Side-chain swaps in a minibinder for a bacterial MOSC domain protein

Target, a bacterial MOSC domain-containing protein: MQVDRVVALHLKPESGGVAPVKALDAVAGKGFVGDKCFGRRHRQVLFISSTHLEELGFDPGQLREQVTVTLPTLQSLPVGTIVAVGDVEFEIEQDCEPCSRMAQMMGEEPEAFIARSSFKRGMLMKVRTSGTIRIGDEVKILGASA

Starting binder, 85 residues: GLSGLSRRQKEAFVAELRAIARFLRAYKANGGRSSAADKEELREAAEAAKDVPDEFEDYLEDYLHEAMRLGEDELDRIAREILSQ

Modelled complex:
Amino acid sequence: MQVDRVVALHLKPESGGVAPVKALDAVAGKGFVGDKCFGRRHRQVLFISSTHLEELGFDPGQLREQVTVTLPTLQSLPVGTIVAVGDVEFEIEQDCEPCSRMAQMMGEEPEAFIARSSFKRGMLMKVRTSGTIRIGDEVKILGASA
Amino acid sequence: GLSGLSRRQKEAFVAELRAIARFLRAYKANGGRSSAADKEELREAAEAAKDVPDEFEDYLEDYLHEAMRLGEDELDRIAREILSQ
Repeated sequence: MQVDRVVALHLKPESGGVAPVKALDAVAGKGFVGDKCFGRRHRQVLFISSTHLEELGFDPGQLREQVTVTLPTLQSLPVGTIVAVGDVEFEIEQDCEPCSRMAQMMGEEPEAFIARSSFKRGMLMKVRTSGTIRIGDEVKILGASA
Repeated sequence: GLSGLSRRQKEAFVAELRAIARFLRAYKANGGRSSAADKEELREAAEAAKDVPDEFEDYLEDYLHEAMRLGEDELDRIAREILSQ
């Protein structure tokens, strides 16, 4: 039986950039403490599958995600699916869309980048419960219904 | 918001937003295929929007995700709101 886990965590401080961290403190309805997305009503957290990072040729954090997981089926989960990371629950809100601005930063043609990364760019989540998540925490799919 | 952009920059921002949303919607509806017209529109809009400062990327992403979640009518509402600022 394969157990899915957190393999990388990143914080996006208000000052800019993407910083690797070993743990993140989630607050229900808000996001991760210290992250620029904290307090948003939508798109509080970005999850990405390590499978898709590898396929696209990126290292963890390069697509500005906070949570990298070994869950290869992440992008196939319906909106509303609850994903638990340790004791913290996240709800899938929306597929993360690639953007021409990211393509520009990477020196790629906009349409080529959007095409190759669609449905592989991660899942935007809402934080349902508060707690701390850490590298190595187990990832479980709960309530996988649409 | 976008009040720091000139009228021309707001128009370029909206054009890029529309082009990305249309490209993505068509791409997903056509099983991962895109037309030459959709590709060209996106290229042209992205080029025209180079004058929009990078600090507005978060606004572009926010509006894009709202439009993809809520549909074409929301995109039109967003466009009118931006251009009325």

The site centred on target residues 93 to 105, flanked by a basic patch (K36, R40, R43, R64) and a stretch from E109 to R121. Three binder helices faced it. All structures and binding changes here were predicted by computation, and none was measured. Each mutant was built on the current lead, initially the starting binder, and compared with it.

Taken alone, D54E was predicted to bind about as tightly as the current lead. D54, in helix 3, had formed a salt bridge with target R101, which the longer glutamate only grazed. Binder E61 gained a bridge to target R121, perhaps compensating. The swap was not kept.

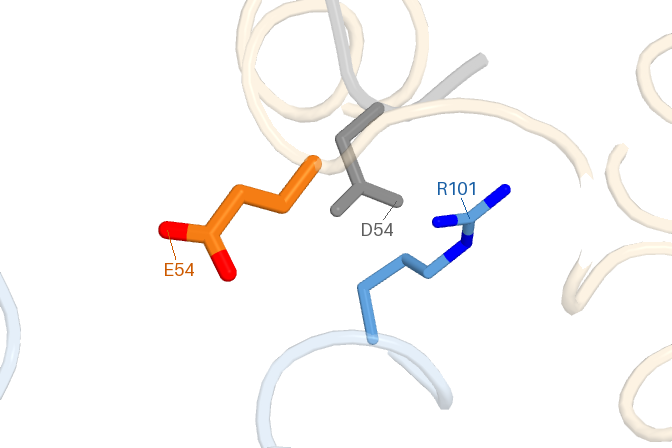
D54E beside target R101, with the old side chain gray, the new one orange and target residues blue. Dashes in these pictures mark polar contacts in a single prediction; only those that persist from model to model count as bonds in the text.

E16P was expected to lower affinity sharply. E16, in helix 1, had hydrogen-bonded to target S100 and paired with R101, and the mutant could not be placed reliably. Proline can make neither interaction and probably disturbed the helix too.

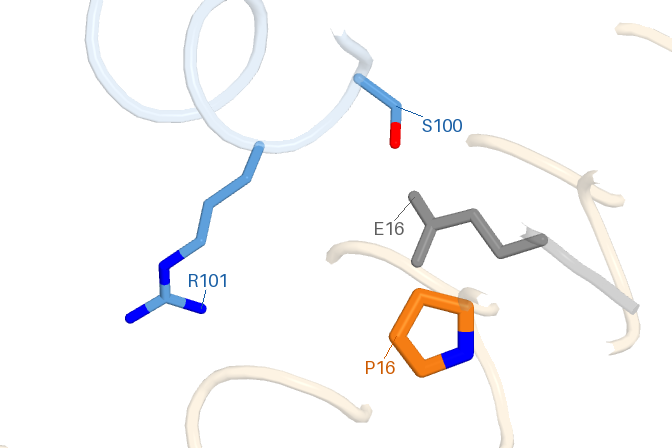
E16P with target S100 and R101.

For E61D, we expected much weaker binding than the current lead's. E61, in helix 3, had formed a salt bridge with target R64, and no dependable complex emerged without it. Aspartate keeps the charge but is one carbon shorter, suggesting that reach mattered here.

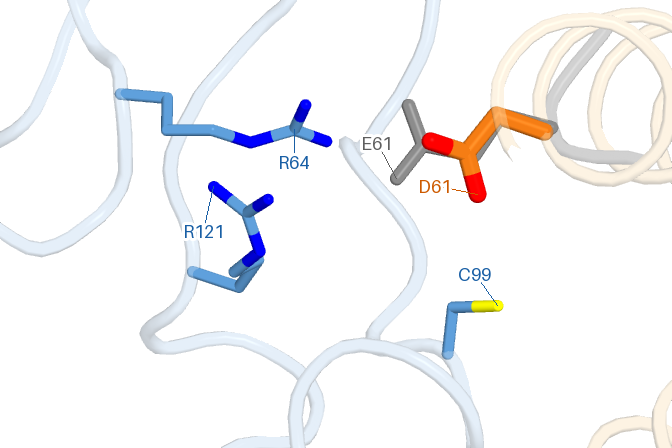
E61D laid onto the earlier design's pose, with target R64, C99 and R121.

With L24F/P53L/D58E/E61R, modelled binding appeared greatly diminished, and the binder's position was uncertain. L24 had rested against target E97 and I114, while D58 and E61 had paired with target K36 and R64. An arginine at 61 might repel R64, but the swaps could not be judged separately.

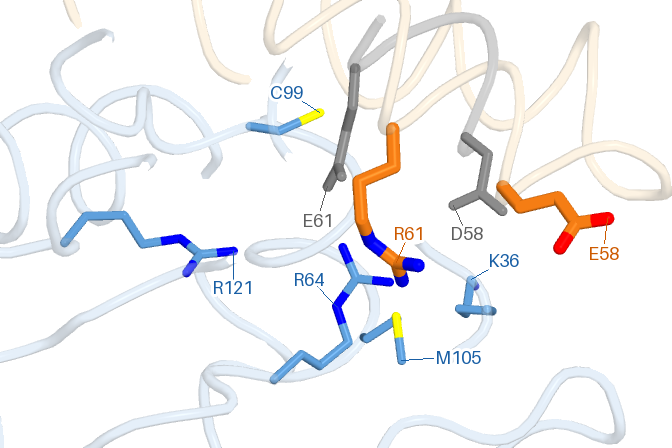
E61R and D58E laid onto the earlier design's pose, with target K36, R64, C99, M105 and R121.

Mutant L42R/A49W/H65F had a predicted affinity far below the current lead's, with no trustworthy placement. H65 had nestled among target R43, Q94, C96, E97 and L124, its side chain hydrogen-bonding to the E97 backbone, which phenylalanine cannot do. The helix 2 swaps also added charge beside target P110 and bulk near R101, so blame stayed shared.

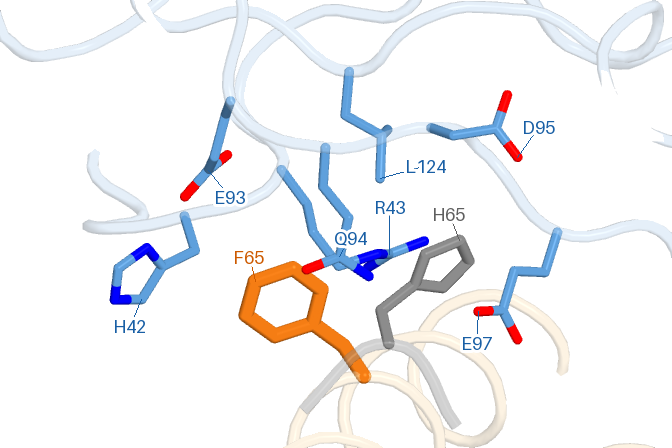
H65F with target H42, R43, Q94, E97, L124 and neighbours.

On its own, L60F was predicted to bind more tightly than the current lead. L60, in helix 3, had leaned on target R101, and phenylalanine reached C99 as well. The broad ring probably covered this surface more fully, and binder E57 and D58 gained contacts nearby. This mutant became the current lead.

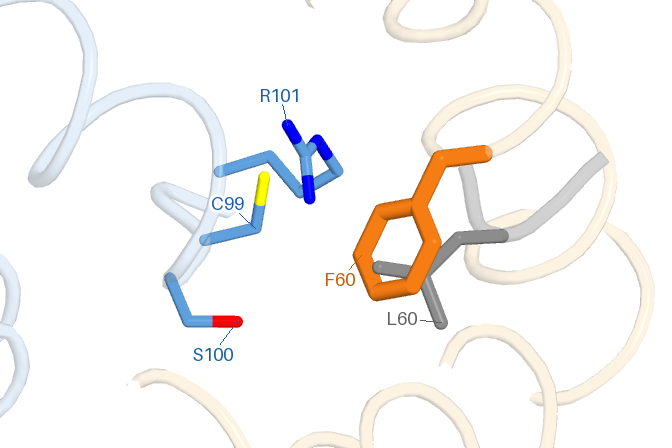
L60F with target C99, S100 and R101.

E16R/S34A/A49R/D62E was expected to reduce affinity severely. R16 still hydrogen-bonded to target S100 but lost the salt bridge to R101, and R49 bonded to target Q104 instead of R101. E62 preserved the bridges to target R40 and R43, and position 34 had hardly been involved. Added positive charge near target R101 was a plausible, unproven cause.

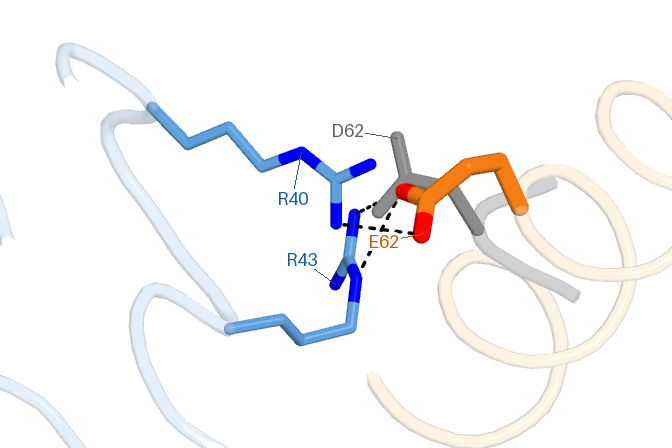
D62E with target R40 and R43.

For A15N/I20E/K28R/H65N, we expected stronger binding than the current lead's. I20, in helix 1, had simply touched target C99, whereas E20 also hydrogen-bonded to the backbone and side chain of S100. R28 kept the bridge to target E97 and added S118 and F119. The smaller N65 retained histidine's hydrogen bonds to target Q94 and E97, and N15 stayed off the interface. The bonds to S100 may have helped, though no swap was isolated. All four were carried forward.

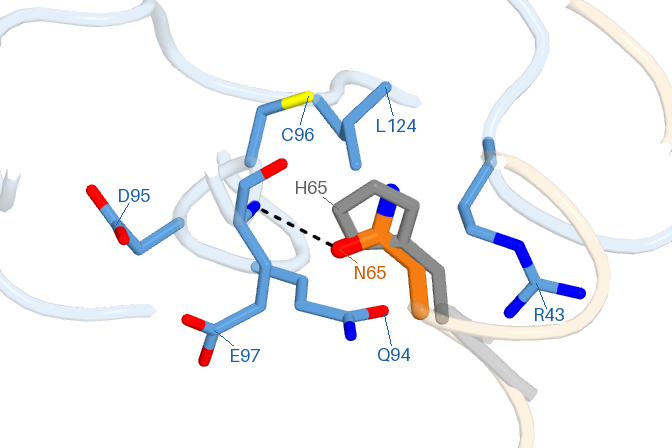
H65N with target R43, Q94, D95, C96, E97 and L124.

With A21F/L24Q/E57M/F60L, predicted binding appeared much diminished. M57 still lay against target R101, M102 and M105 but could not form a salt bridge with R64. L60 only brushed target C99 and R101, undoing the earlier gain. Q24 traded contact with target E97 and I114 for a hydrogen bond to the P98 backbone, and F21 made no lasting contact. Several losses probably added up.

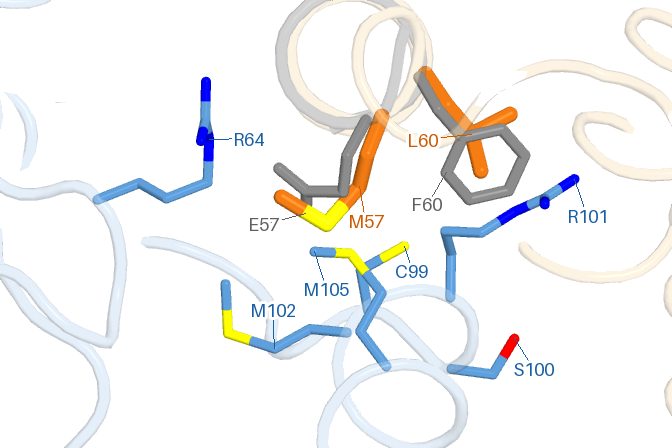
E57M and F60L with target R64, C99, S100, R101, M102 and M105.

Mutant E61Q had a higher predicted affinity than the current lead. E61 had by now been touching target C96 and pairing with R121. Glutamine still hydrogen-bonded to R121, and added contact with C99 and a bond to the E97 backbone. An amide can donate hydrogen bonds as well as accept them, and it keeps the length that aspartate lacked, which may explain the gain. This mutant became the current lead.

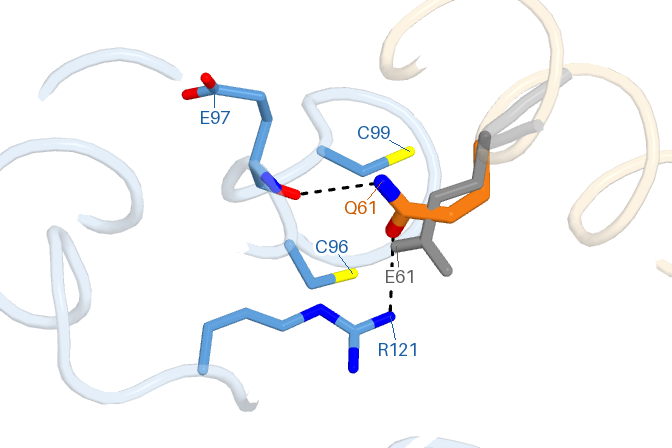
E61Q with target C96, E97, C99 and R121.

By itself, K50H was predicted to bind far less tightly than the current lead. The backbone of loop residue K50 had hydrogen-bonded to target Q104, while H50 merely skimmed target R41. Binder R43 also lost its bridges to target E109 and E111. Since the original bond did not use the side chain, a shift of the loop and helix 2 seemed a possible cause.

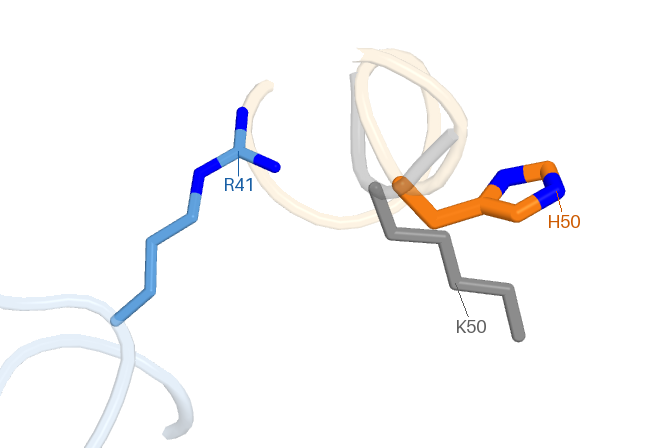
K50H with target R41, the old binder laid onto the new pose.

R28K/E40A/D58L was expected to raise affinity. The restored K28 gave up the bond to target S118 but bridged both D95 and E97, still touching F119. Binder position 40 had no stable contact before or after. L58 abandoned salt bridges to target K12, K36 and R64 and made little contact in return, so the contacts did not clearly explain the gain. All three swaps were kept.

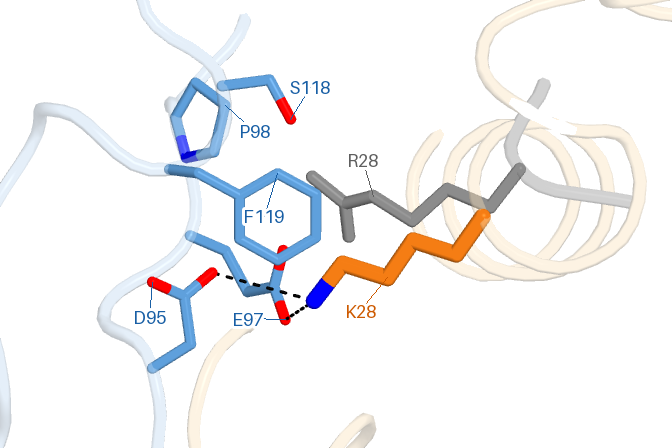
R28K with target D95, E97, P98, S118 and F119.

For F23P/P53S/E57K, we expected far weaker binding than the current lead's, and no credible complex was obtained. F23 had covered target E111 and I114, and E57 had paired with target R64, while P53 had been peripheral. Proline within helix 1 and a reversed charge at 57 were both likely liabilities.

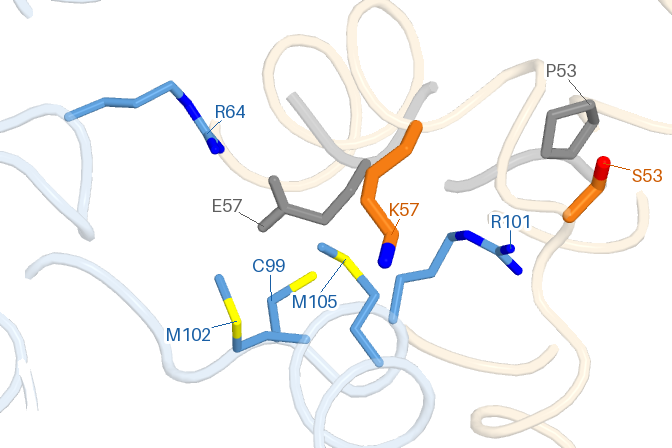
E57K and P53S laid onto the earlier design's pose, with target R64, C99, R101, M102 and M105.

With L24Y/L58Q/D62Q/N65V, modelled binding appeared greatly diminished, and the arrangement was unresolved. Q62 lacked the charge that had engaged target R40 and R43, and V65 had no side-chain group to bond with the target E97 backbone. Tyrosine might also have crowded target I114. No single cause could be assigned.

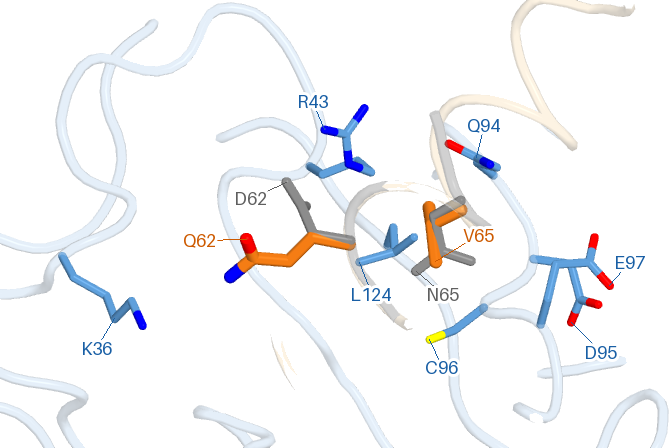
N65V and D62Q laid onto the earlier design's pose, with target K36, R43, Q94, E97, L124 and neighbours.

Mutant F60Y roughly matched the current lead in predicted affinity. Tyrosine kept the ring against target C99 and R101 and added a hydrogen bond to S100. The ring apparently did the useful work, with the new bond perhaps only repaying the hydroxyl's loss of water. F60 stayed.

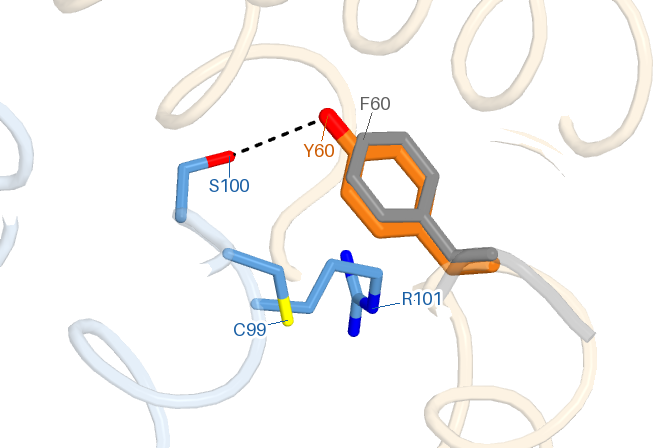
F60Y with target C99, S100 and R101.

Taken alone, D54W was predicted to bind less tightly than the current lead. D54 had by then been touching target M105, and tryptophan spread across R101 and M102 too. However, binder E16 lost some contact with R101, and E57 lost M105. The large ring may have displaced its neighbours, whereas the earlier glutamate had been tolerated.

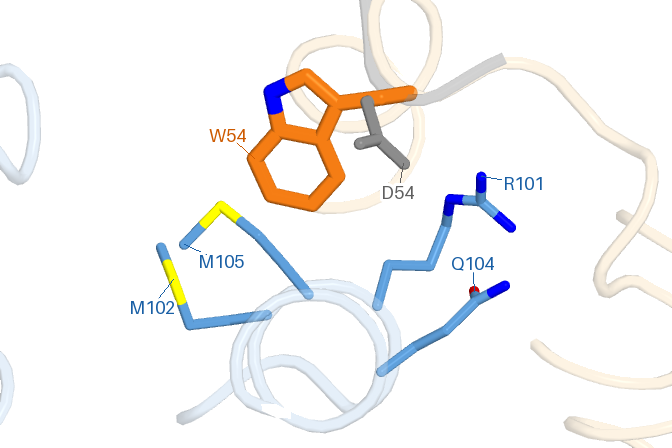
D54W with target R101, M102, Q104 and M105.

E16W/E20Y/R69L was expected to cut affinity steeply, and its placement was unreliable. Both glutamates had hydrogen-bonded to target S100, with E16 also bridging R101. Leucine removed a like-charge encounter with target R43 but could not replace R69's hydrogen bond to target H42. Bulky rings probably suited the polar S100 site poorly, though they were not tested separately.

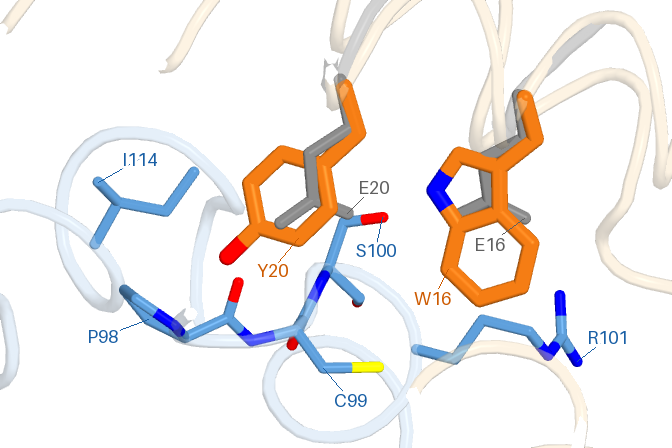
E20Y and E16W laid onto the earlier design's pose, with target P98, C99, S100, R101 and I114.

For L42F/L58Q/F60E/M68R, we expected much weaker binding than the current lead's, with no convincing complex. L42, F60 and M68 had lain against target P110, C99 and E97 respectively, and L58 had been marginal. Replacing the ring at 60 with a charge may have been costly, but the other swaps clouded that reading.

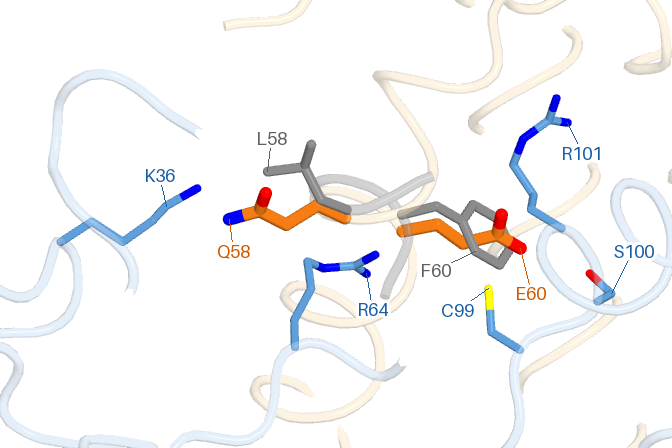
F60E and L58Q laid onto the earlier design's pose, with target K36, R64, C99, S100 and R101.

With A46V/D62M/L64S/R69K, predicted binding appeared severely diminished, and the binder found no well-defined position. Methionine could not keep D62's bridges to target R40 and R43, and serine offered less surface than L64 had presented to target E97. K69 might not have reproduced the bond to target H42, while A46 had made only slight contact. The individual effects remained unknown.

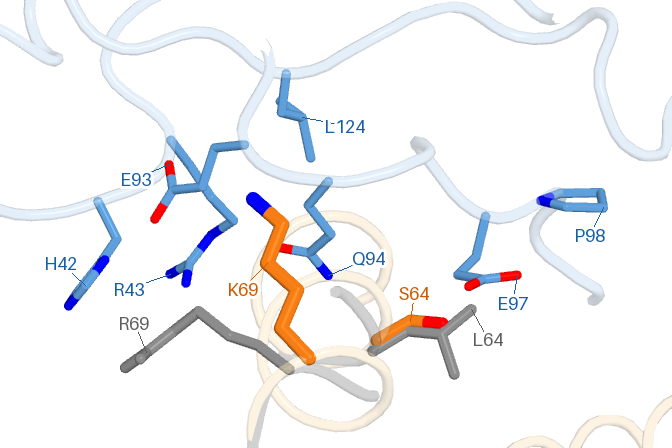
R69K and L64S laid onto the earlier design's pose, with target H42, R43, Q94, E97 and neighbours.

The best design overall carried A15N/I20E/E40A/D58L/L60F/E61Q/H65N, with position 28 back at lysine. Its modelled interface was confident, and it was predicted to bind far better than the starting binder.

Final binder: GLSGLSRRQKEAFVNELRAEARFLRAYKANGGRSSAADKAELREAAEAAKDVPDEFELYFQDYLNEAMRLGEDELDRIAREILSQ

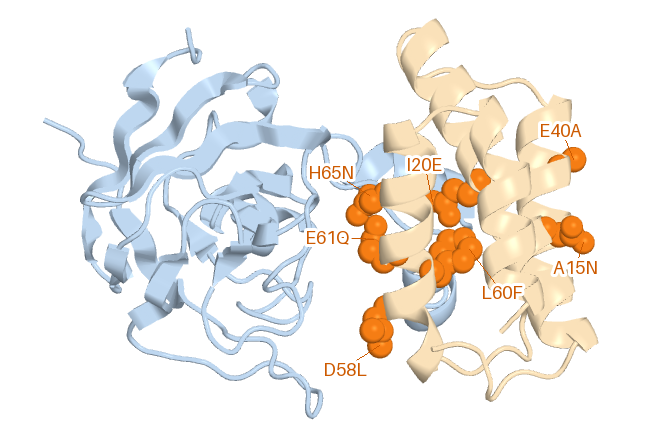
The final complex, target pale blue and binder pale orange, with side chains that differ from the start as orange spheres.

The predictions favored a binder that gripped target residues 97 to 101 with both packing and hydrogen bonds. The clearest preferences, from single swaps, were an aromatic ring at binder position 60 against target C99 and R101, and glutamine at 61 reaching the target E97 backbone and R121. Grouped swaps gave less certain support for glutamates at 16 and 20 around target S100, and for a hydrogen-bonding side chain such as asparagine at 65.

Around that core, the favored designs kept acids at binder positions 57 and 62, facing target R64 and the R40/R43 pair, and a base at 28, facing target E97. Binder F23 and L24 supplied nonpolar cover for target I114. The predictions argued against proline in helix 1, a shortened side chain at 61, histidine at 50, tryptophan at 54 and, more tentatively, new positive charge near target R64 or R101.